# Fitting a minibinder to a PqqD family protein

A protein surface that mixes oily side chains, charged groups and backbone amides sets a binder a difficult chemical problem. Covering the oily parts pays, but each polar group that loses its water needs a new partner. Our target, a PqqD family protein from Entotheonella, has such a surface.

Target sequence: MKNETFILQPESRLCRSDRILTQQADDTMILLSIHSGQYYELNEVGHCVWELCDGTKRVDEMIAMVCATYEAPAEVIRADVMTLLQDLIEEKLLFLAEVP

The binder has 70 residues, with a short strand and two helices.

Starting sequence: SMRIRLRVFDPDSDSSLSPSLRQFIRSVQRGIRIIREAYRNGEISEEQAEDLFDQLMEEFEDYRAQARRQ

Modelled complex:
């Protein structure tokens, strides 16, 4: 059965693929996947999250850092960050870091 | 507000990209497509495909470095 639901855990750590091209465009960041040739747009907050995905931070730590940076309800930030991270993994732009 | 979204983005329809950047990204996307098709069709090896992808990535970085100077 290949019908698994992917659920990102708060303790997971995420790394950016090294096969992604990035470019700042005014108030957004543009990502271009070498694997798919697909083109993606991240807004300012998404760019902030993207830069935190360096393999060293847990998902719950990243959410806390976004909450400390932006004035919005923590529940909203958590939902948006979780959705973003899951989408990025599905598009193969992020992957789970190896636990040392 | 705080809308964090990953969007599949069409550089031709809804972008604030400069014309030269848009055109360059289009050329990179074309190169990616050609390499992927050649690999899928068995025309090049995995190693050859990776080498070509590395060349595309270097060309992108060269473009970025040049654009930053001017």
């Amino acid at each position: 059965m290949k019908n698994e639901t992917f659920i990102l855990q708060p303790e997971s750590r995420l790394c950016r693929s090294d096969r992604i091209l990035t470019q700042q465009a005014d108030d957004t960041m543009i990502l271009l996947s070498i694997h798919s040739g697909q083109y993606y747009e991240l807004n300012e907050v998404g760019h902030c999250v993207w830069e935190l995905c360096d393999g060293t931070k847990r998902v719950d730590e990243m959410i806390a850092m976004v909450c400390a940076t932006y004035e919005a309800p923590a529940e909203v930030i958590r939902a948006d960050v979780m959705t973003l991270l899951q989408d990025l993994i599905e598009e193969k732009l992020l992957f789970l870091a190896e636990v040392p | 507000s705080m809308r964090i979204r990953l969007r599949v983005f069409d550089p031709d329809s809804d972008s604030s990209l400069s014309p030269s950047l848009r055109q360059f990204i289009r050329s990179v996307q074309r190169g990616i497509r050609i390499i992927r098709e050649a690999y899928r069709n068995g025309e090049i090896s995995e190693e050859q495909a990776e080498d070509l992808f590395d060349q595309l990535m270097e060309e992108f970085e060269d473009y970025r470095a040049q654009a930053r100077r001017q």

Each round mutates the running best, which at first is this starting design. Every structure and binding effect here comes from a computer model's assessment of the interface, and none is measured.

## Round 1: I4V and R36E

I4V shortens a loop side chain, and R36E reverses a charge in the first helix. The starting design cannot be placed reliably on the target, so the original contacts are unknown. Predicted affinity falls. The variant's placement is also uncertain, leaving no structural explanation.

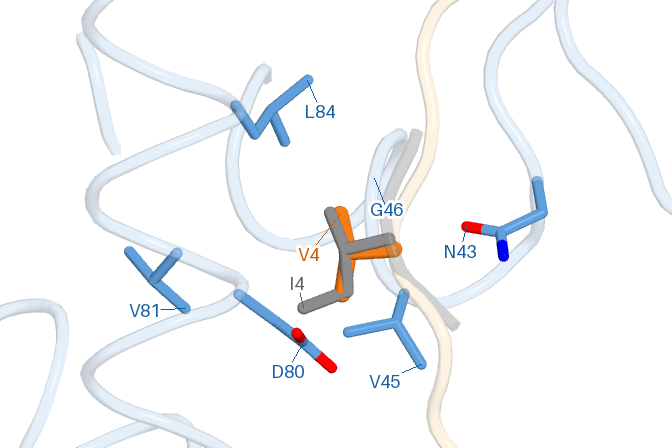
I4V with target N43, V45, D80 and L84, showing the old side chain in gray, the new one in orange and target residues in blue. Each close-up shows one of several predicted models, with close polar atoms joined by dashes; only those that persist from model to model count as bonds in the text.

## Round 2: M2R and I25T

M2R adds a charge near the binder's N-terminus, while I25T puts a smaller, more polar residue in the first helix. Neither old residue has known contacts. Were the binder to take on both, it would be expected to lose binding strength. Again, no dependable arrangement emerges to show why.

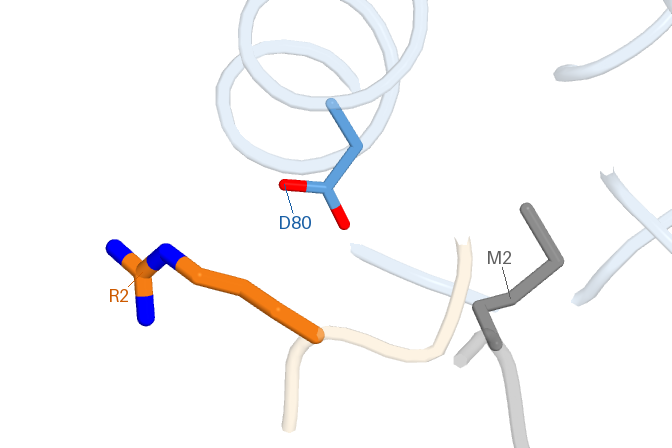
M2R beside target D80, with the old binder laid onto the new pose.

## Round 3: R7E

This mutation turns a positive strand residue, whose partners are unresolved, into a negative one. With R7E, the binder is predicted to be on par with the running best. Its position remains unsettled, and R7 stays.

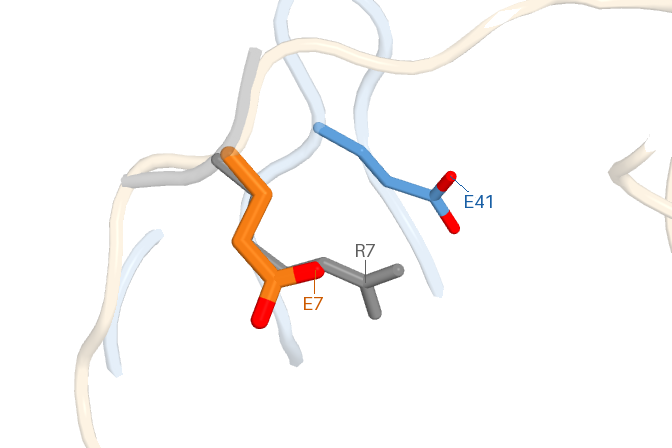
R7E beside target E41.

## Round 4: R36H

Binder R36, still without established contacts, now becomes histidine. For this variant, modelled binding strength holds about level. H36 rests against target H35 and hydrogen bonds to the backbone of target I34 and H35. These defined contacts bring no clear advantage, so the starting design remains the running best.

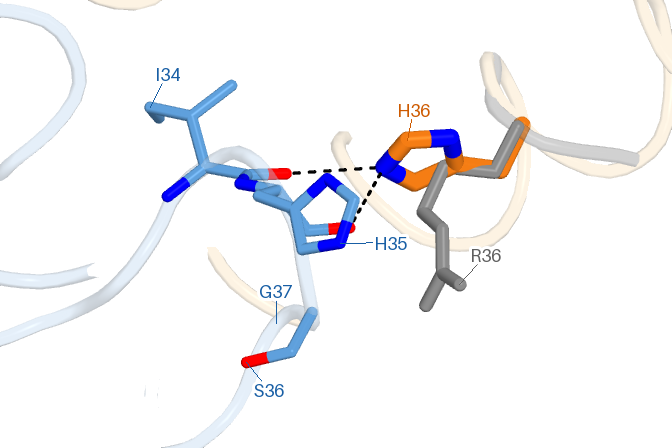
R36H with target I34, H35, S36 and G37.

## Round 5: F9L and S16H

Both mutations lie in the loop after the binder's strand, where the old contacts are unknown. The computed verdict is a large gain, and this becomes the running best.

L9 lies against target Y39, Y40 and E41, while its backbone hydrogen bonds to target Q38 and the backbone of Y39. H16 touches target E41 and hydrogen bonds to it. Leucine may let the backbones approach more easily than a rigid phenyl ring does, and histidine reaches farther than serine. Either mutation, or both, could be responsible.

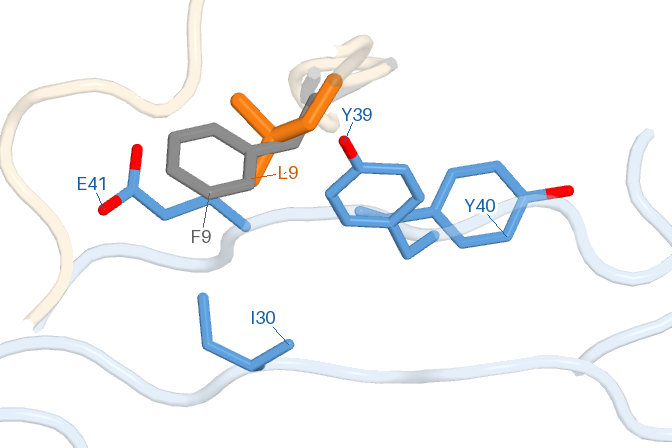
F9L with target I30, Y39, Y40 and E41.

## Round 6: D10V

Binder D10, in the same loop, hydrogen bonds through its backbone to target Y39. With valine, predicted affinity drops below the running best. The bond survives, so the contacts do not explain the loss. Perhaps a branched, oily residue suits this loop's shape less well than aspartate.

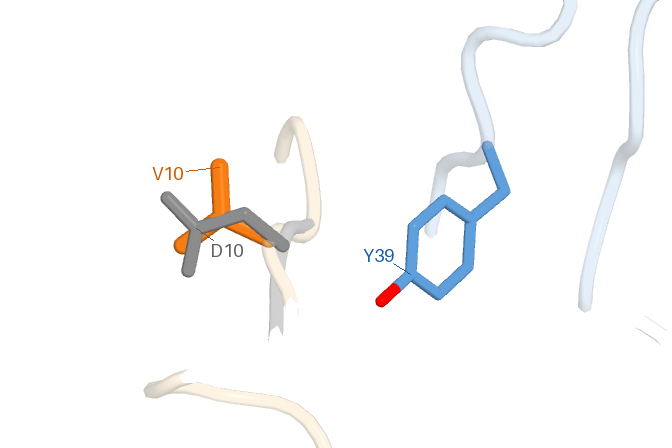
D10V beside target Y39.

## Round 7: L21S and V28A

Two side chains in the first helix shrink. Binder L21 only grazes target Q23, A25 and I30, while V28 leans on target L32. Taking on both mutations would bring a large predicted loss of binding.

S21 and A28 keep those partners, but other contacts shift: binder F24 and I25 gain some, and V8 and L17 lose some. Removing hydrophobic bulk probably changes how the helix sits, though neither mutation is tested alone.

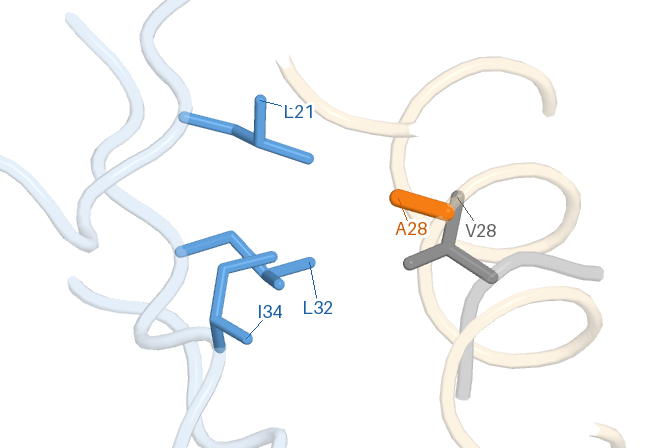
V28A with target L21, L32 and I34.

## Round 8: L6Q

From the binder's strand, L6 nestles among target Y40, L42, D87, L88 and L93. With glutamine there, the design is predicted to be a far poorer binder.

Q6 still touches target Y40 and hydrogen bonds to E91, but leaves the leucines behind. Binder R7 and L9 also lose their backbone pairing with the target. L6 seems to be a hydrophobic anchor that holds the strand in place, a job the new hydrogen bond cannot do.

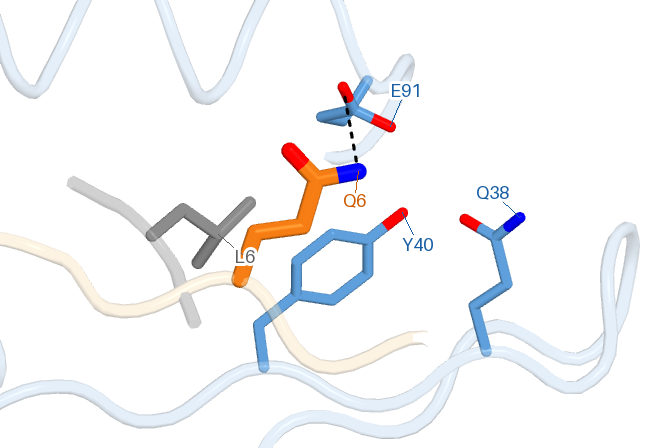
L6Q with target Q38, Y40 and E91, the old binder laid onto the new pose.

## Round 9: L6S and H16K

Binder L6, in its leucine-lined pocket, becomes serine, and H16, which bonds to target E41, becomes lysine. For this variant, computed binding strength shrinks sharply.

S6 finds no lasting contact, and binder R7 again loses its backbone pairing. K16 forms a salt bridge with target E41, but binder D14 now sits near that same negative charge. Given round 8, the vacated pocket is a likely cause, although H16K may contribute.

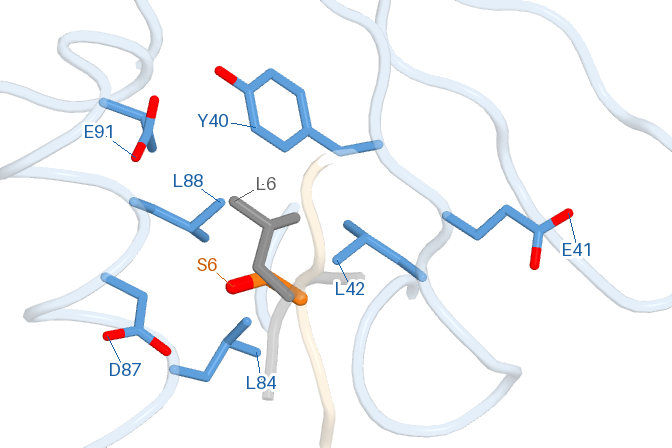
L6S with target Y40, L42, L84, D87 and L88.

## Round 10: M57Y

M57, in the binder's second helix, lies against target R19, L21 and I34. The modelled verdict on tyrosine is a gain, and M57Y joins the running best.

Y57 keeps the same neighbors, and its broad ring plausibly covers them better than flexible methionine. Elsewhere, binder F24 now meets target Q23, binder I25 meets target L32, and the backbone of binder E50 hydrogen bonds to target R19. Both helices may be better seated.

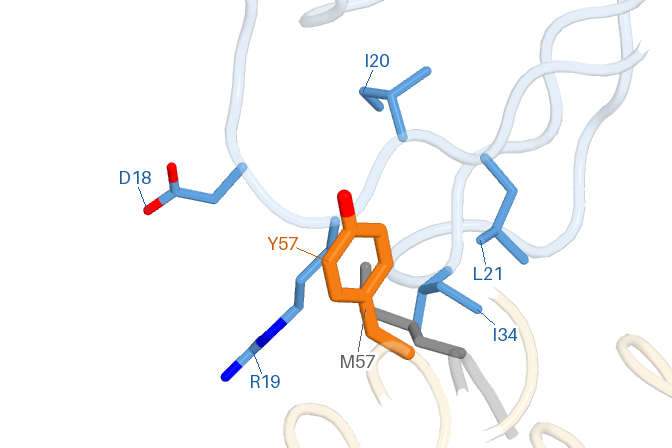
M57Y with target R19, L21 and I34.

## Round 11: V8K and I32V

Binder V8, on the strand, touches target Q38 and Y40, while I32, in the first helix, touches target I34. With both mutations, predicted affinity is about unchanged, and neither is kept.

The old contacts persist. K8 adds a salt bridge to target E91, and V32 also meets target G37. An exposed salt bridge may barely repay the water it displaces, or the mutations may offset each other.

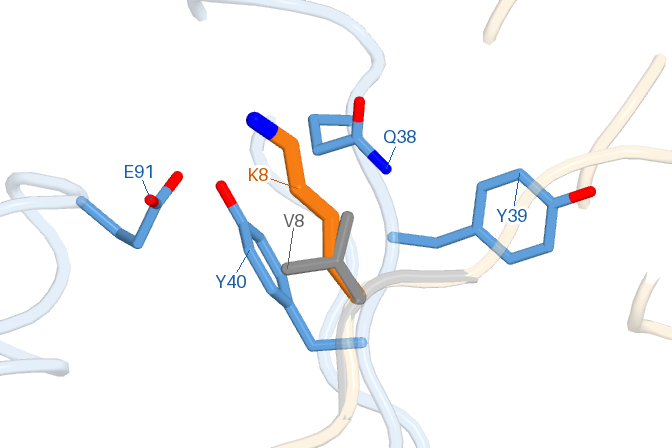
V8K with target Q38, Y39, Y40 and E91.

## Round 12: F24L

F24, in the binder's first helix, rests on target Q23. Were it to become leucine, the expected result would be weaker binding. L24 makes no consistent target contact, and binder I25 loses touch with target L32. The ring's reach appears to help this helix stay in position.

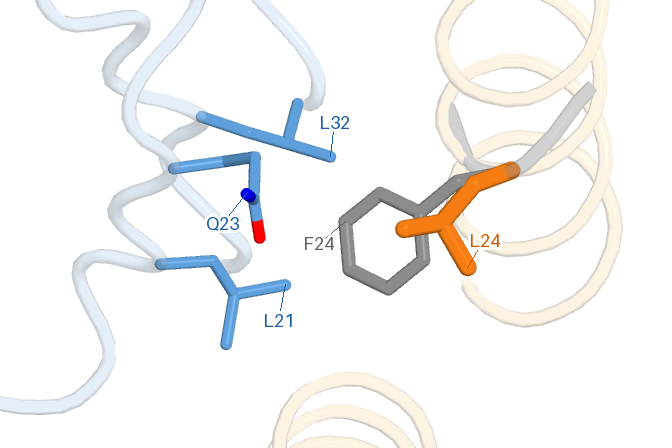
F24L with target L21, Q23 and L32.

## Round 13: L9D and F60H

Binder L9 runs along target Q38 to E41, and F60, in the second helix, covers target L21. These more polar replacements give a predicted poorer binder than the running best.

H60 still touches target L21, but D9 has no stable partner, and binder L6 slips away from target L42 and L93. Aspartate's preference for water may pull the loop off the target, though F60H could share the blame.

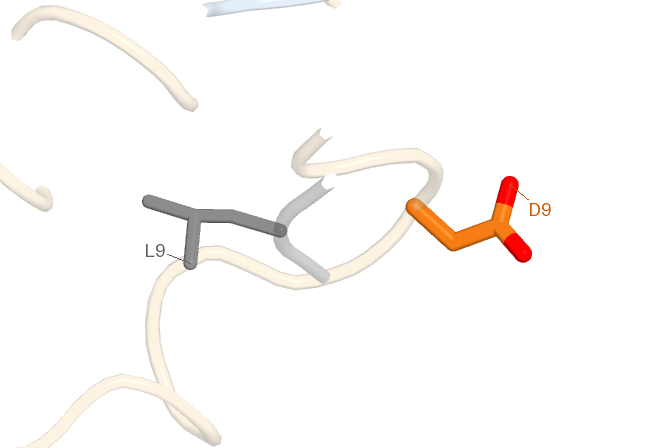
L9D, with the old binder laid onto the new pose and no target residue near enough to draw.

## Round 14: F53L

F53, in the binder's second helix, contacts target R19 and I34. For the leucine variant, predicted binding strength persists. L53 retains only target I34, which binder L56 no longer touches. The ring seems dispensable here, but with no gain, F53 stays.

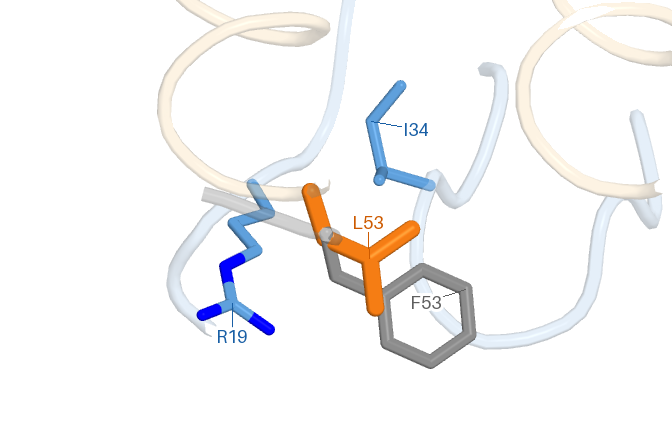
F53L with target R19 and I34.

## Round 15: I4N and E50Y

Binder I4 tucks against target V45, D80 and L84. E50, in the second helix, holds target R19 through a salt bridge and a backbone hydrogen bond. The computed verdict on replacing both is a large loss.

The binder can no longer be placed with confidence. Losing an oily contact and a charge pair together could explain this, but their shares cannot be separated.

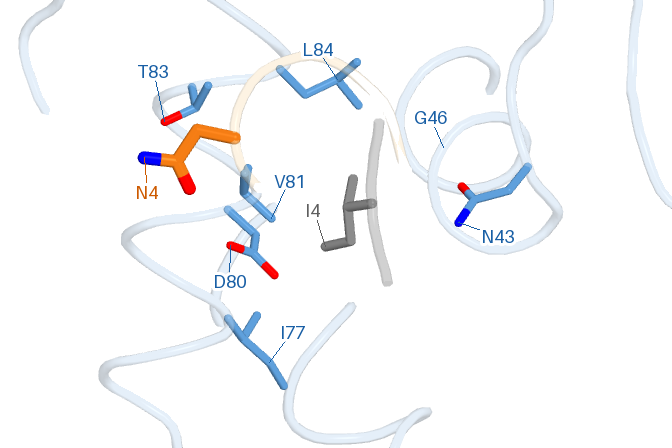
I4N with target N43, D80, V81 and L84, the variant laid onto the earlier design's pose.

## Round 16: L6Q

This mutation returns, now in a binder carrying Y57. L6 still occupies the pocket around target Y40, L42, L88 and L93. Predicted affinity falls far below the running best.

Q6 touches only target Y40, and binder L9 and D14 lose contacts too. The improved second helix apparently cannot make up for a polar residue at this anchor.

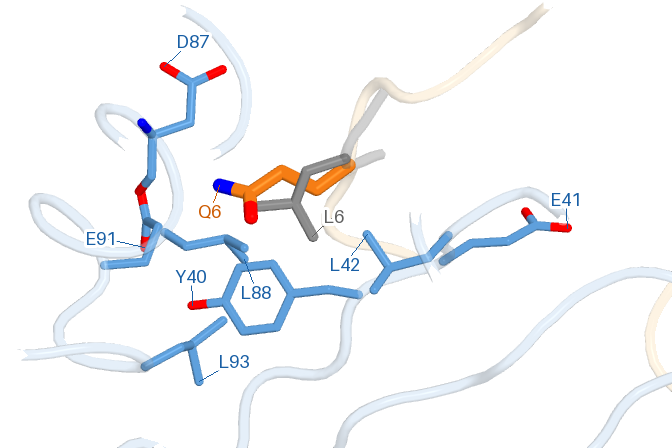
L6Q with target Y40, L42, D87, L88 and L93.

## Round 17: R3Q and L21Y

Binder R3, in the opening loop, hydrogen bonds through its backbone to target N43, and binder L21 touches target Q23. Adopting both mutations would cause a large loss in modelled binding.

Q3 and Y21 preserve those contacts, yet binder L9, D14 and H16 each lose an interaction. The cause is unclear: either the missing charge or the bulkier ring might disturb the loop indirectly.

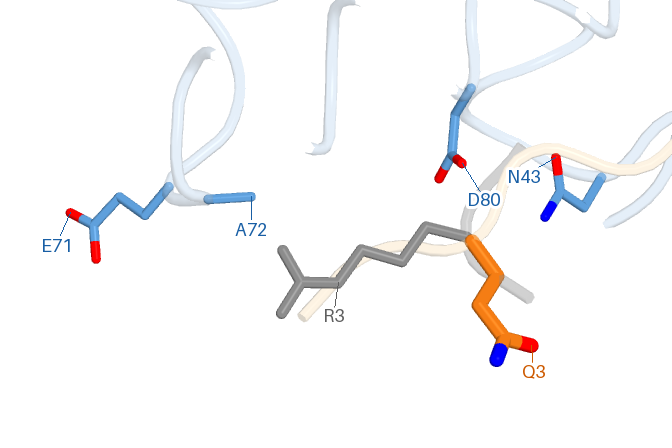
R3Q with target N43, E71, A72 and D80.

## Round 18: L9E and D14E

Binder L9 pairs with the backbone of target Y39, while D14, in the same loop, touches and hydrogen bonds to that tyrosine. With glutamate at both positions, the design is predicted to bind far more weakly.

Both new residues merely brush target Y39, and binder R3, I4 and L6 also lose contacts. As in round 13, an acid at position 9 accompanies a loosened strand, though it again arrives with a second mutation.

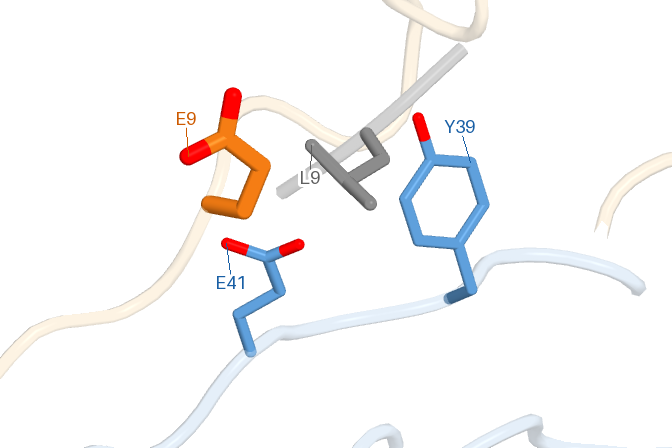
L9E with target Y39 and E41, the old binder laid onto the new pose.

## What this target wants

The best design carries F9L, S16H and M57Y. It has a confidently modelled interface and is predicted to bind far better than the start.

Final sequence: SMRIRLRVLDPDSDSHLSPSLRQFIRSVQRGIRIIREAYRNGEISEEQAEDLFDQLYEEFEDYRAQARRQ

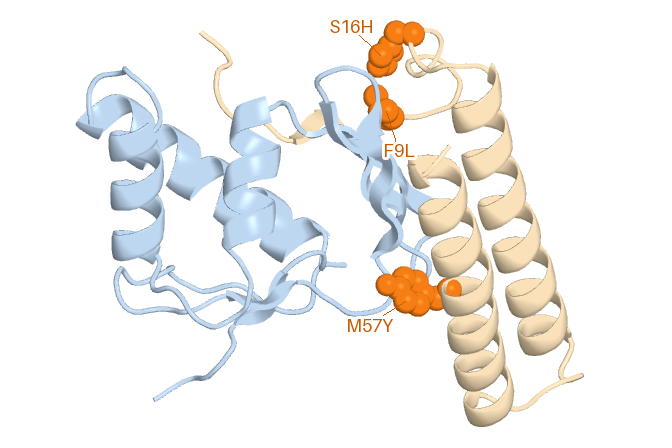
The final complex, with the target pale blue, the binder pale orange and side chains that differ from the start as orange spheres.

The predictions favor a binder that pairs its backbone with target Y39 and E41 and supports that pairing with hydrophobic side chains. Leucine at binder position 6 has the clearest evidence. Leucine at 9 with histidine at 16 is favored as a pair, and isoleucine at 4 probably helps.

Along the helices, they favor broad coverage of target L21, Q23, L32 and I34. That means aromatic rings at binder positions 24 and 57, and probably medium-sized aliphatic residues at 21 and 28, while 53 accepts either phenylalanine or leucine. Binder E50 and D54 supply acidic partners for target R19.

The changes to avoid, by these predictions, are polar residues at binder position 6, valine at 10, leucine at 24 and probably acids at 9. In these rounds, no added hydrogen bond or salt bridge makes up for losing the leucine anchor.